# Substitutions in a nanobody against a DUF6957 protein

The target is a DUF6957 domain-containing protein from Pseudomonadaceae: MDELNKLGELLYGPGEAMQGTEMSVEDAIEFVQERYPSRPFCLVRDWIWIDLELPDRLIQEVQNDQQQPVLLYAHNVVHDYAERFPAPGSYVRTTLLVSFSEGFIFQTRNTVYVLLGTGKRKRAKPEVLRGLF

The starting nanobody, numbered sequentially along its chain: QVQLVESGGALVQPGGSLRLSCAASGFTKRIKFMRWYRQAPGKEREWVAGMYSRRGTTSYEDSVKGRFTISRDDARNTVYLQMNSLKPEDTAVYYCNVIERKEYWGQGTQVTVSS

Predicted complex (target, then binder):
Amino acid sequence: MDELNKLGELLYGPGEAMQGTEMSVEDAIEFVQERYPSRPFCLVRDWIWIDLELPDRLIQEVQNDQQQPVLLYAHNVVHDYAERFPAPGSYVRTTLLVSFSEGFIFQTRNTVYVLLGTGKRKRAKPEVLRGLF
Amino acid sequence: QVQLVESGGALVQPGGSLRLSCAASGFTKRIKFMRWYRQAPGKEREWVAGMYSRRGTTSYEDSVKGRFTISRDDARNTVYLQMNSLKPEDTAVYYCNVIERKEYWGQGTQVTVSS
């Protein structure tokens, strides 16, 4: 019950504004296809950058694996090049961040996410995110 | 043949200003994606600013926001980087980058900020 309330606050509550790109969908697709050829990619709106609250030992394990303790949740998948999501407007929760570049390119091991428009930046413990399954 | 030629790098005192230019030639289409990178001695090349549409959608690295401005002149096929309030940590070779089916790089222009 308490975790459900925390999930609601994480997904729908206020947070620090974070700016992505104001590129059009058409321009963003063109950019990613030319910059990251052959990489699966996904354009998202209404996204939340989530800094994971982890014990120091787990932070170190994540960083040793060339990642950062950060996830992205997006309410709105606008475009999915690999067509892995069933319909426009699907949500997504990513795996851990590998690289963030140019202020709007969020790369995981398997996917390039383009952060369209304004999103939010928040902190959460991993157990709060278990409710997303 | 595609070429990017940077110019305008100079030695300047802290607090000063410079305007870098990148003249682009040999592209078959009007250039849409233009970026500036820099590389300080002993460091990796880092992104500084980018223009991501013909209508002027821009992004900047946090340490240069409010001080640097990227712009373009379509008639001259040239990209500019106006650099104000320069600091010693801005000292680097500055590179123009264009994406048109692939990445193209210029040879760089040296900016030195020293008292």

All structures and binding changes here are computed predictions, not laboratory measurements.

## Arg35Leu and Ser59Arg

What's the verdict on Arg35Leu with Ser59Arg in the binder? Very unfavourable: predicted binding is far weaker than for the starting design, which remains the reference.

Binder Arg35 in CDR1 forms a salt bridge with target Glu102, which leucine only grazes. Losing it may outweigh both the relief of repulsion from target Arg35 and the new hydrogen bonds from Arg59 in CDR2 to the target backbone, though either substitution could be responsible.

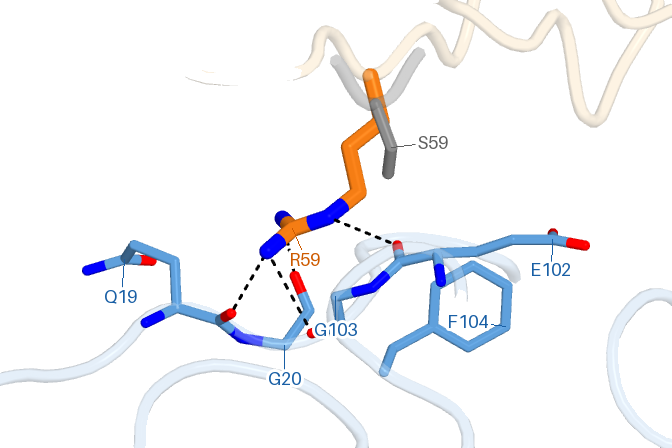
Ser59Arg beside target Gln19, Gly20, Glu102, Gly103 and Phe104, with the old side chain gray, the new orange and the target blue. In every panel, a dashed line is a polar contact in that particular model; the description keeps to bonds found in a majority of the models.

## Tyr52Asn and Arg101Ser

Do Tyr52Asn and Arg101Ser make this binder stickier? No, it is predicted to be far less sticky.

Tyr52 in CDR2 lies against target Met23, Phe31 and Phe104 and hydrogen-bonds to Glu102, whereas Arg101 in CDR3 hardly reaches target Glu34. The candidate cannot be placed reliably, but the missing ring is the likelier cause.

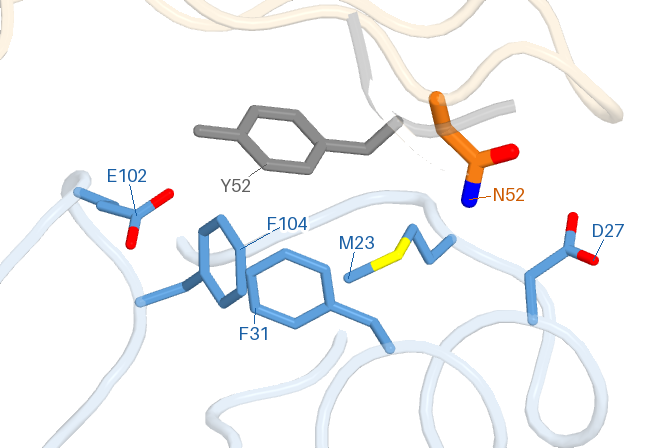
Tyr52Asn overlaid on the reference pose, near target Met23, Phe31, Glu102 and Phe104.

## Phe33Ile and Tyr52Phe

Suppose Phe33Ile and Tyr52Phe were present. Would this be a poorer binder? Yes, a far poorer one is predicted.

Phe33 in CDR1 loses the ring that rests on target Glu30 and Phe31, and Tyr52 loses the hydroxyl that bonds to target Glu102. No dependable arrangement emerges, and either loss could matter.

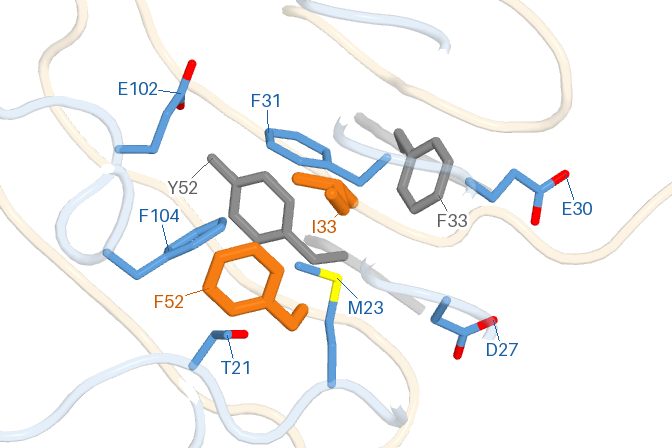
Phe33Ile and Tyr52Phe with target Met23, Glu30, Phe31, Glu102 and Phe104.

## Phe33Asn

How does Phe33Asn fare? Unfavourably, with weaker predicted binding.

Asparagine still meets target Phe31 but no longer Glu30. Nearby, binder Lys32 trades its salt bridge with target Asp27 for one with Glu34, and binder Ile99 comes off target Phe31. A small polar side chain probably covers this helix less well.

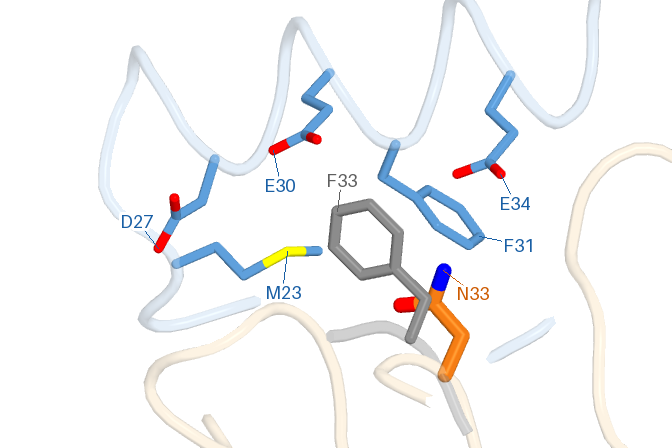
Phe33Asn with target Asp27, Glu30, Phe31 and Glu34.

## Tyr52Phe and Glu103Arg

Is the binder stickier with Tyr52Phe and Glu103Arg? No, far less sticky, as modelled.

The new contacts are uncertain. Besides the loss of the tyrosine hydroxyl, CDR3's Glu103, which forms a salt bridge with target Arg35, becomes a positive residue that would probably repel it.

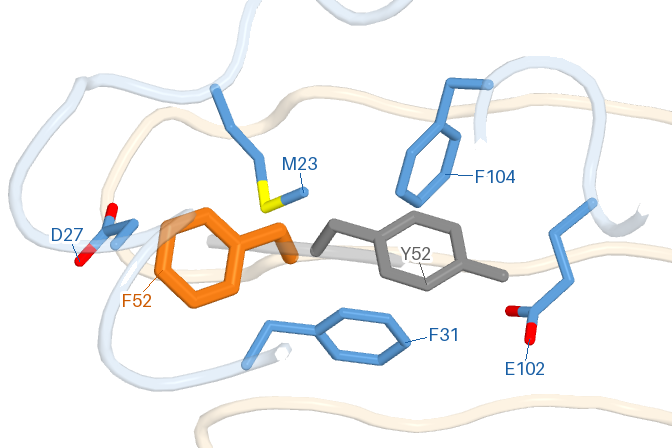
Tyr52Phe overlaid on the reference pose, near target Met23, Phe31, Glu102 and Phe104.

## Phe33Glu

Would Phe33Glu make a poorer binder? Yes, predicted binding falls sharply.

The candidate finds no convincing position. Glutamate would bring negative charge beside target Glu30 and hydrophobic Phe31, which may explain why it does worse than neutral asparagine.

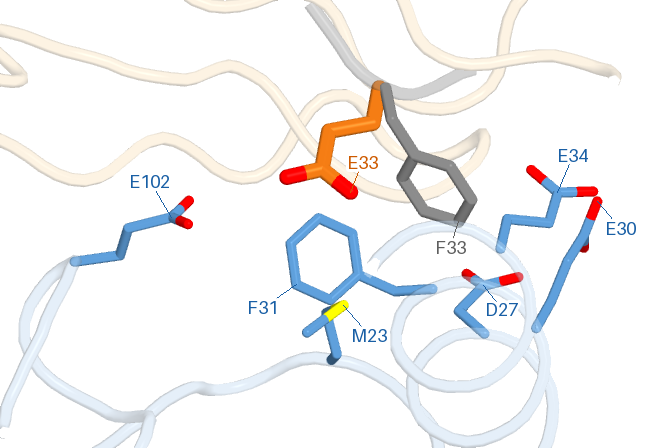
Phe33Glu overlaid on the reference pose, near target Asp27, Glu30, Phe31 and Glu34.

## Lys32Tyr and Thr57Asn

What's the verdict on Lys32Tyr with Thr57Asn? Unfavourable, with much weaker computed binding.

Tyrosine cannot reproduce the salt bridges from Lys32 in CDR1 to target Asp27 and Glu30. Asparagine adds polarity where Thr57 in CDR2 leans on target Glu22 and Met23. Either could hurt, and the modelled complex is too uncertain to tell.

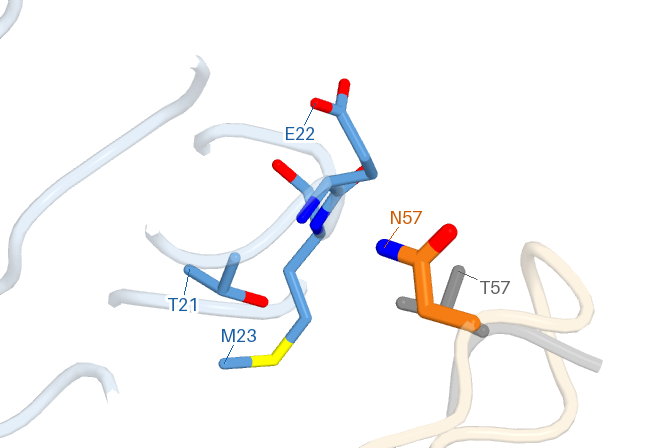
Thr57Asn overlaid on the reference pose, near target Thr21, Glu22 and Met23.

## Tyr52Phe

Does Tyr52Phe alone make the binder stickier? No, it is expected to be far less sticky.

Removing just the hydroxyl leaves no trustworthy binding arrangement. This suggests that its hydrogen bond to target Glu102 anchors the interface, and the loss could suffice to explain the earlier candidates carrying Tyr52Phe.

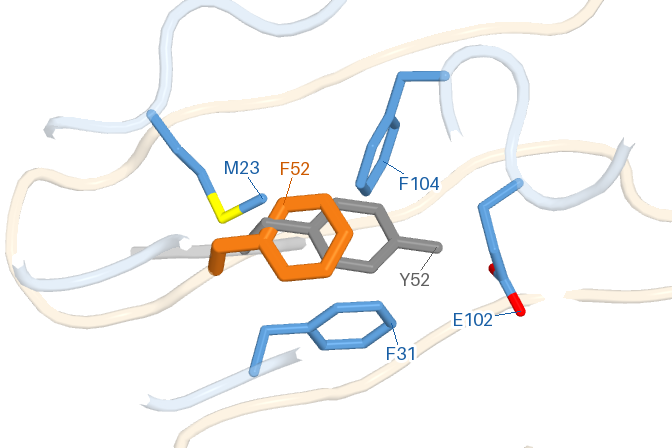
Tyr52Phe with target Met23, Phe31, Glu102 and Phe104.

## Ile99Thr and Arg101Leu

Suppose the binder carried Ile99Thr and Arg101Leu. Would it be poorer? Yes, far poorer in the prediction.

Ile99 in CDR3 rests against target Phe31, Glu34 and Arg35, and the smaller, polar threonine loses Phe31. Leu101, like arginine, only brushes target Glu34, so lost hydrophobic packing at 99 seems the likelier cause.

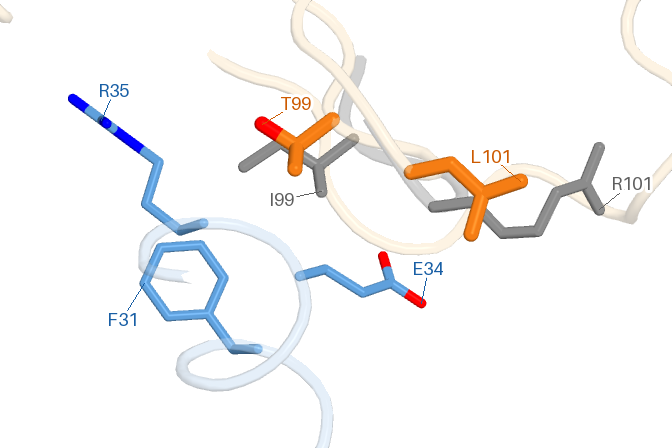
Ile99Thr and Arg101Leu with target Phe31, Glu34 and Arg35.

## Thr57Ala

How does Thr57Ala fare? Favourably: predicted binding improves, and this candidate becomes the reference.

Alanine keeps the packing against target Glu22 and Met23, while binder Ser59 gains a hydrogen bond to the backbone of target Glu102. A smaller side chain may let CDR2 settle more snugly.

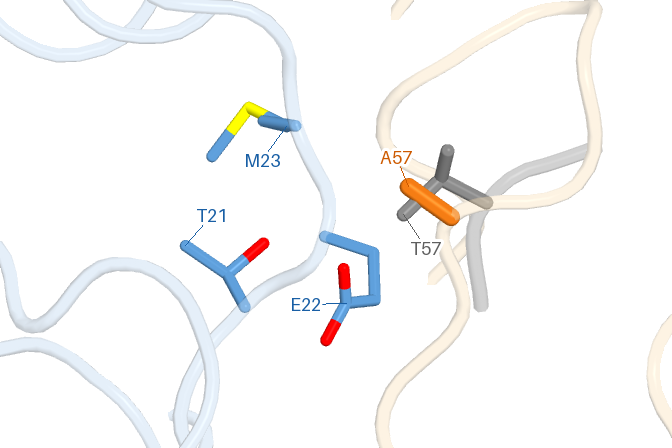
Thr57Ala with target Thr21, Glu22 and Met23.

## Ile99Leu and Arg101Gly

Do Ile99Leu and Arg101Gly make the binder stickier? Yes, it is modelled as stickier, and both join Thr57Ala in the reference.

Leucine still meets target Phe31, Glu34 and Arg35, and glycine keeps the backbone hydrogen bond that the previous reference's Arg101 makes to target Glu34. These unchanged contacts do not explain the gain.

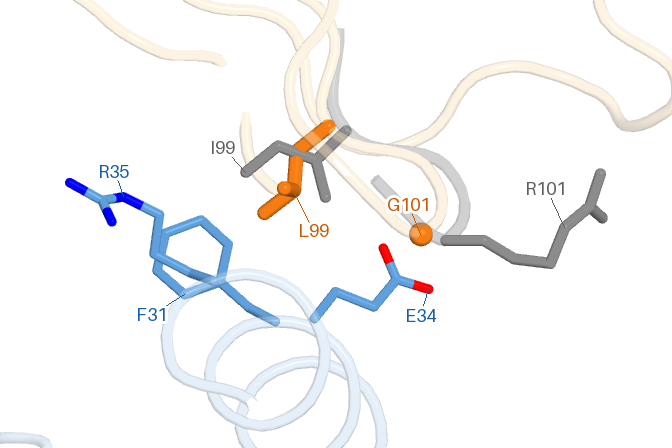
Ile99Leu and Arg101Gly with target Phe31, Glu34 and Arg35.

## Ser53Gly and Arg55Asn

Would Ser53Gly with Arg55Asn give a poorer binder? No, a better one is predicted, and both pass into the reference.

In CDR2, Arg55 has no stable partner, whereas Asn55 hydrogen-bonds to the backbone of target Glu22. Gly53 makes little contact but may let the loop adjust, as binder Arg54 gains a backbone hydrogen bond to target Asp27. Together these apparently outweigh binder Lys32 losing its salt bridge to target Asp27 and its packing against Glu30.

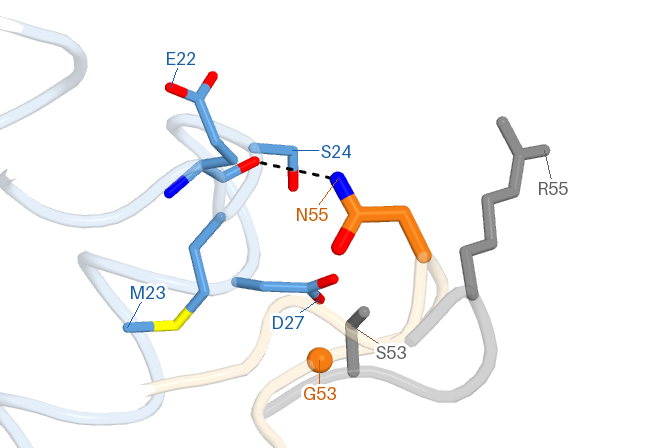
Ser53Gly and Arg55Asn with target Glu22, Met23, Ser24 and Asp27.

## Asn55Lys and Leu99Asn

What's the verdict on Asn55Lys with Leu99Asn? Unfavourable: computed binding weakens.

Lysine gives up the hydrogen bond to target Glu22. Asn99 only skims target Glu34, losing leucine's packing there and against Phe31 and Arg35. Both losses plausibly contribute.

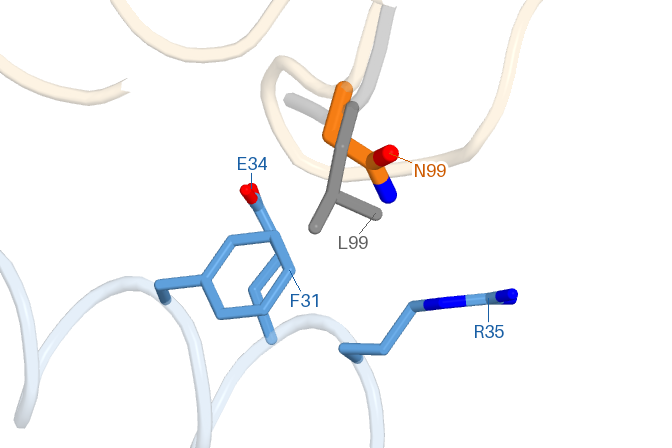
Leu99Asn with target Phe31, Glu34 and Arg35.

## Gly53Tyr and Arg54Leu

Is the binder stickier with Gly53Tyr and Arg54Leu? No, it is predicted to be much less sticky.

No reliable complex emerges. Gly53 lies near target Met23 and Asp27, so a bulky ring may displace the loop and break residue 54's backbone bond to that aspartate, though leucine could also be at fault.

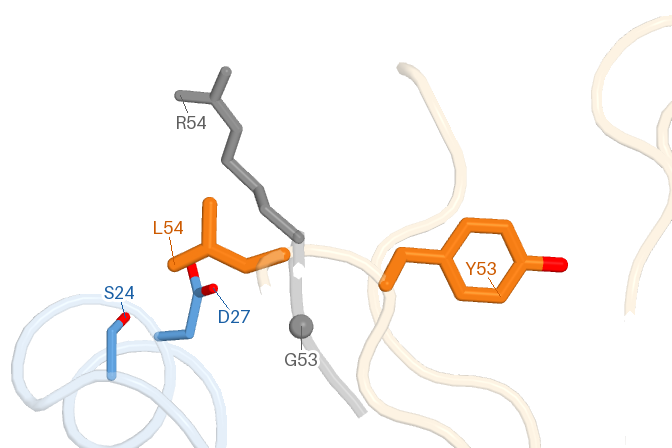
Gly53Tyr and Arg54Leu overlaid on the reference pose, near target Ser24 and Asp27.

## Arg54Trp

Suppose Arg54Trp were present. Would the binder be poorer? Yes, far poorer, as modelled.

The nanobody adopts a different pose. In place of the backbone bond to target Asp27, tryptophan lies against target Leu7, Gly8, Leu11 and Tyr12. Its large hydrophobic ring may favour this other patch or fit the original site badly.

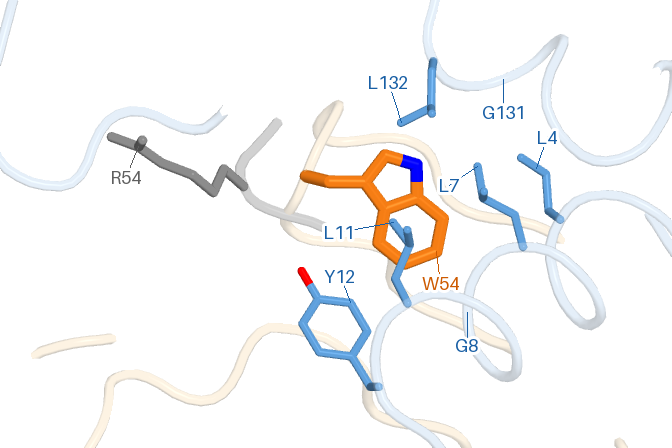
Arg54Trp with the old binder overlaid on the new pose, near target Leu7, Gly8, Leu11 and Tyr12.

## Glu100Asp and Gly101Tyr

How do Glu100Asp and Gly101Tyr fare? Neutrally. Predicted binding is about unchanged, so neither is kept.

Glu100 scarcely contacts target Glu34, while Asp100 brings a like charge close to it. Tyr101 preserves the hydrogen bond to that glutamate. The bond uses the binder's backbone, which may be why very different side chains can serve.

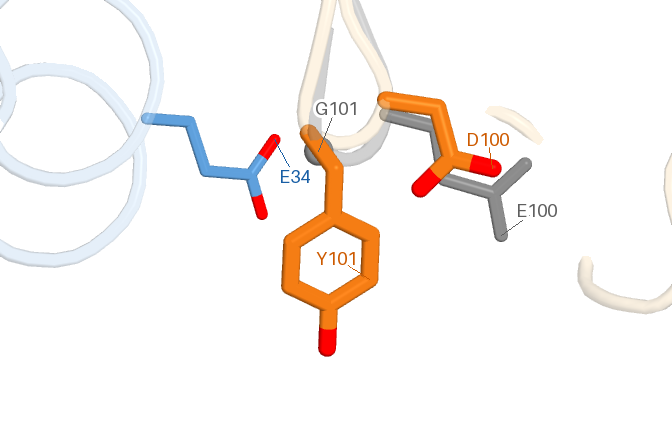
Glu100Asp and Gly101Tyr with target Glu34.

## Arg35Trp and Tyr52Phe

Do Arg35Trp and Tyr52Phe make the binder stickier? No, it is computed to be far less sticky.

Trp35 gains packing against target Phe31 and Arg35, and Phe52 retains tyrosine's packing. However, both the salt bridge and the hydroxyl's hydrogen bond to target Glu102 disappear, and added nonpolar contact apparently cannot compensate.

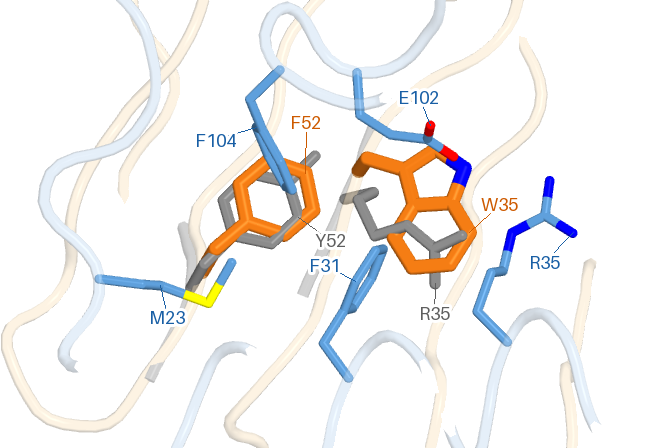
Arg35Trp and Tyr52Phe with target Met23, Phe31, Arg35, Glu102 and Phe104.

## The final design

The best design carries Ser53Gly, Arg55Asn, Thr57Ala, Ile99Leu and Arg101Gly, and is predicted to bind far better than the start: QVQLVESGGALVQPGGSLRLSCAASGFTKRIKFMRWYRQAPGKEREWVAGMYGRNGATSYEDSVKGRFTISRDDARNTVYLQMNSLKPEDTAVYYCNVLEGKEYWGQGTQVTVSS

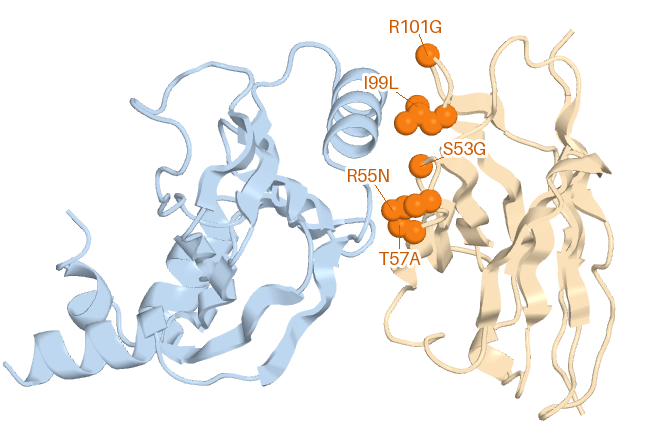
The final complex, with the target pale blue, the binder pale orange and side chains that differ from the start as orange spheres.

## What this target wants

The predictions favour a binder that covers target Met23, Phe31 and Phe104 while giving target Glu102 polar partners. The clearest needs are tyrosine at binder position 52, hydroxyl included, and phenylalanine at 33. Paired substitutions suggest keeping an aliphatic residue such as leucine at 99, arginine at 35 for target Glu102, and lysine at 32 for target Glu30.

Around this core, they favour alanine at 57 and glycine at 53 together with asparagine at 55, while 101 appears tolerant. They argue against polar or acidic residues at 33, and probably against polar ones at 99 and bulky hydrophobic ones at 53 and 54. Extra contacts gained at the expense of the bonds to target Glu102's side chain are also disfavoured.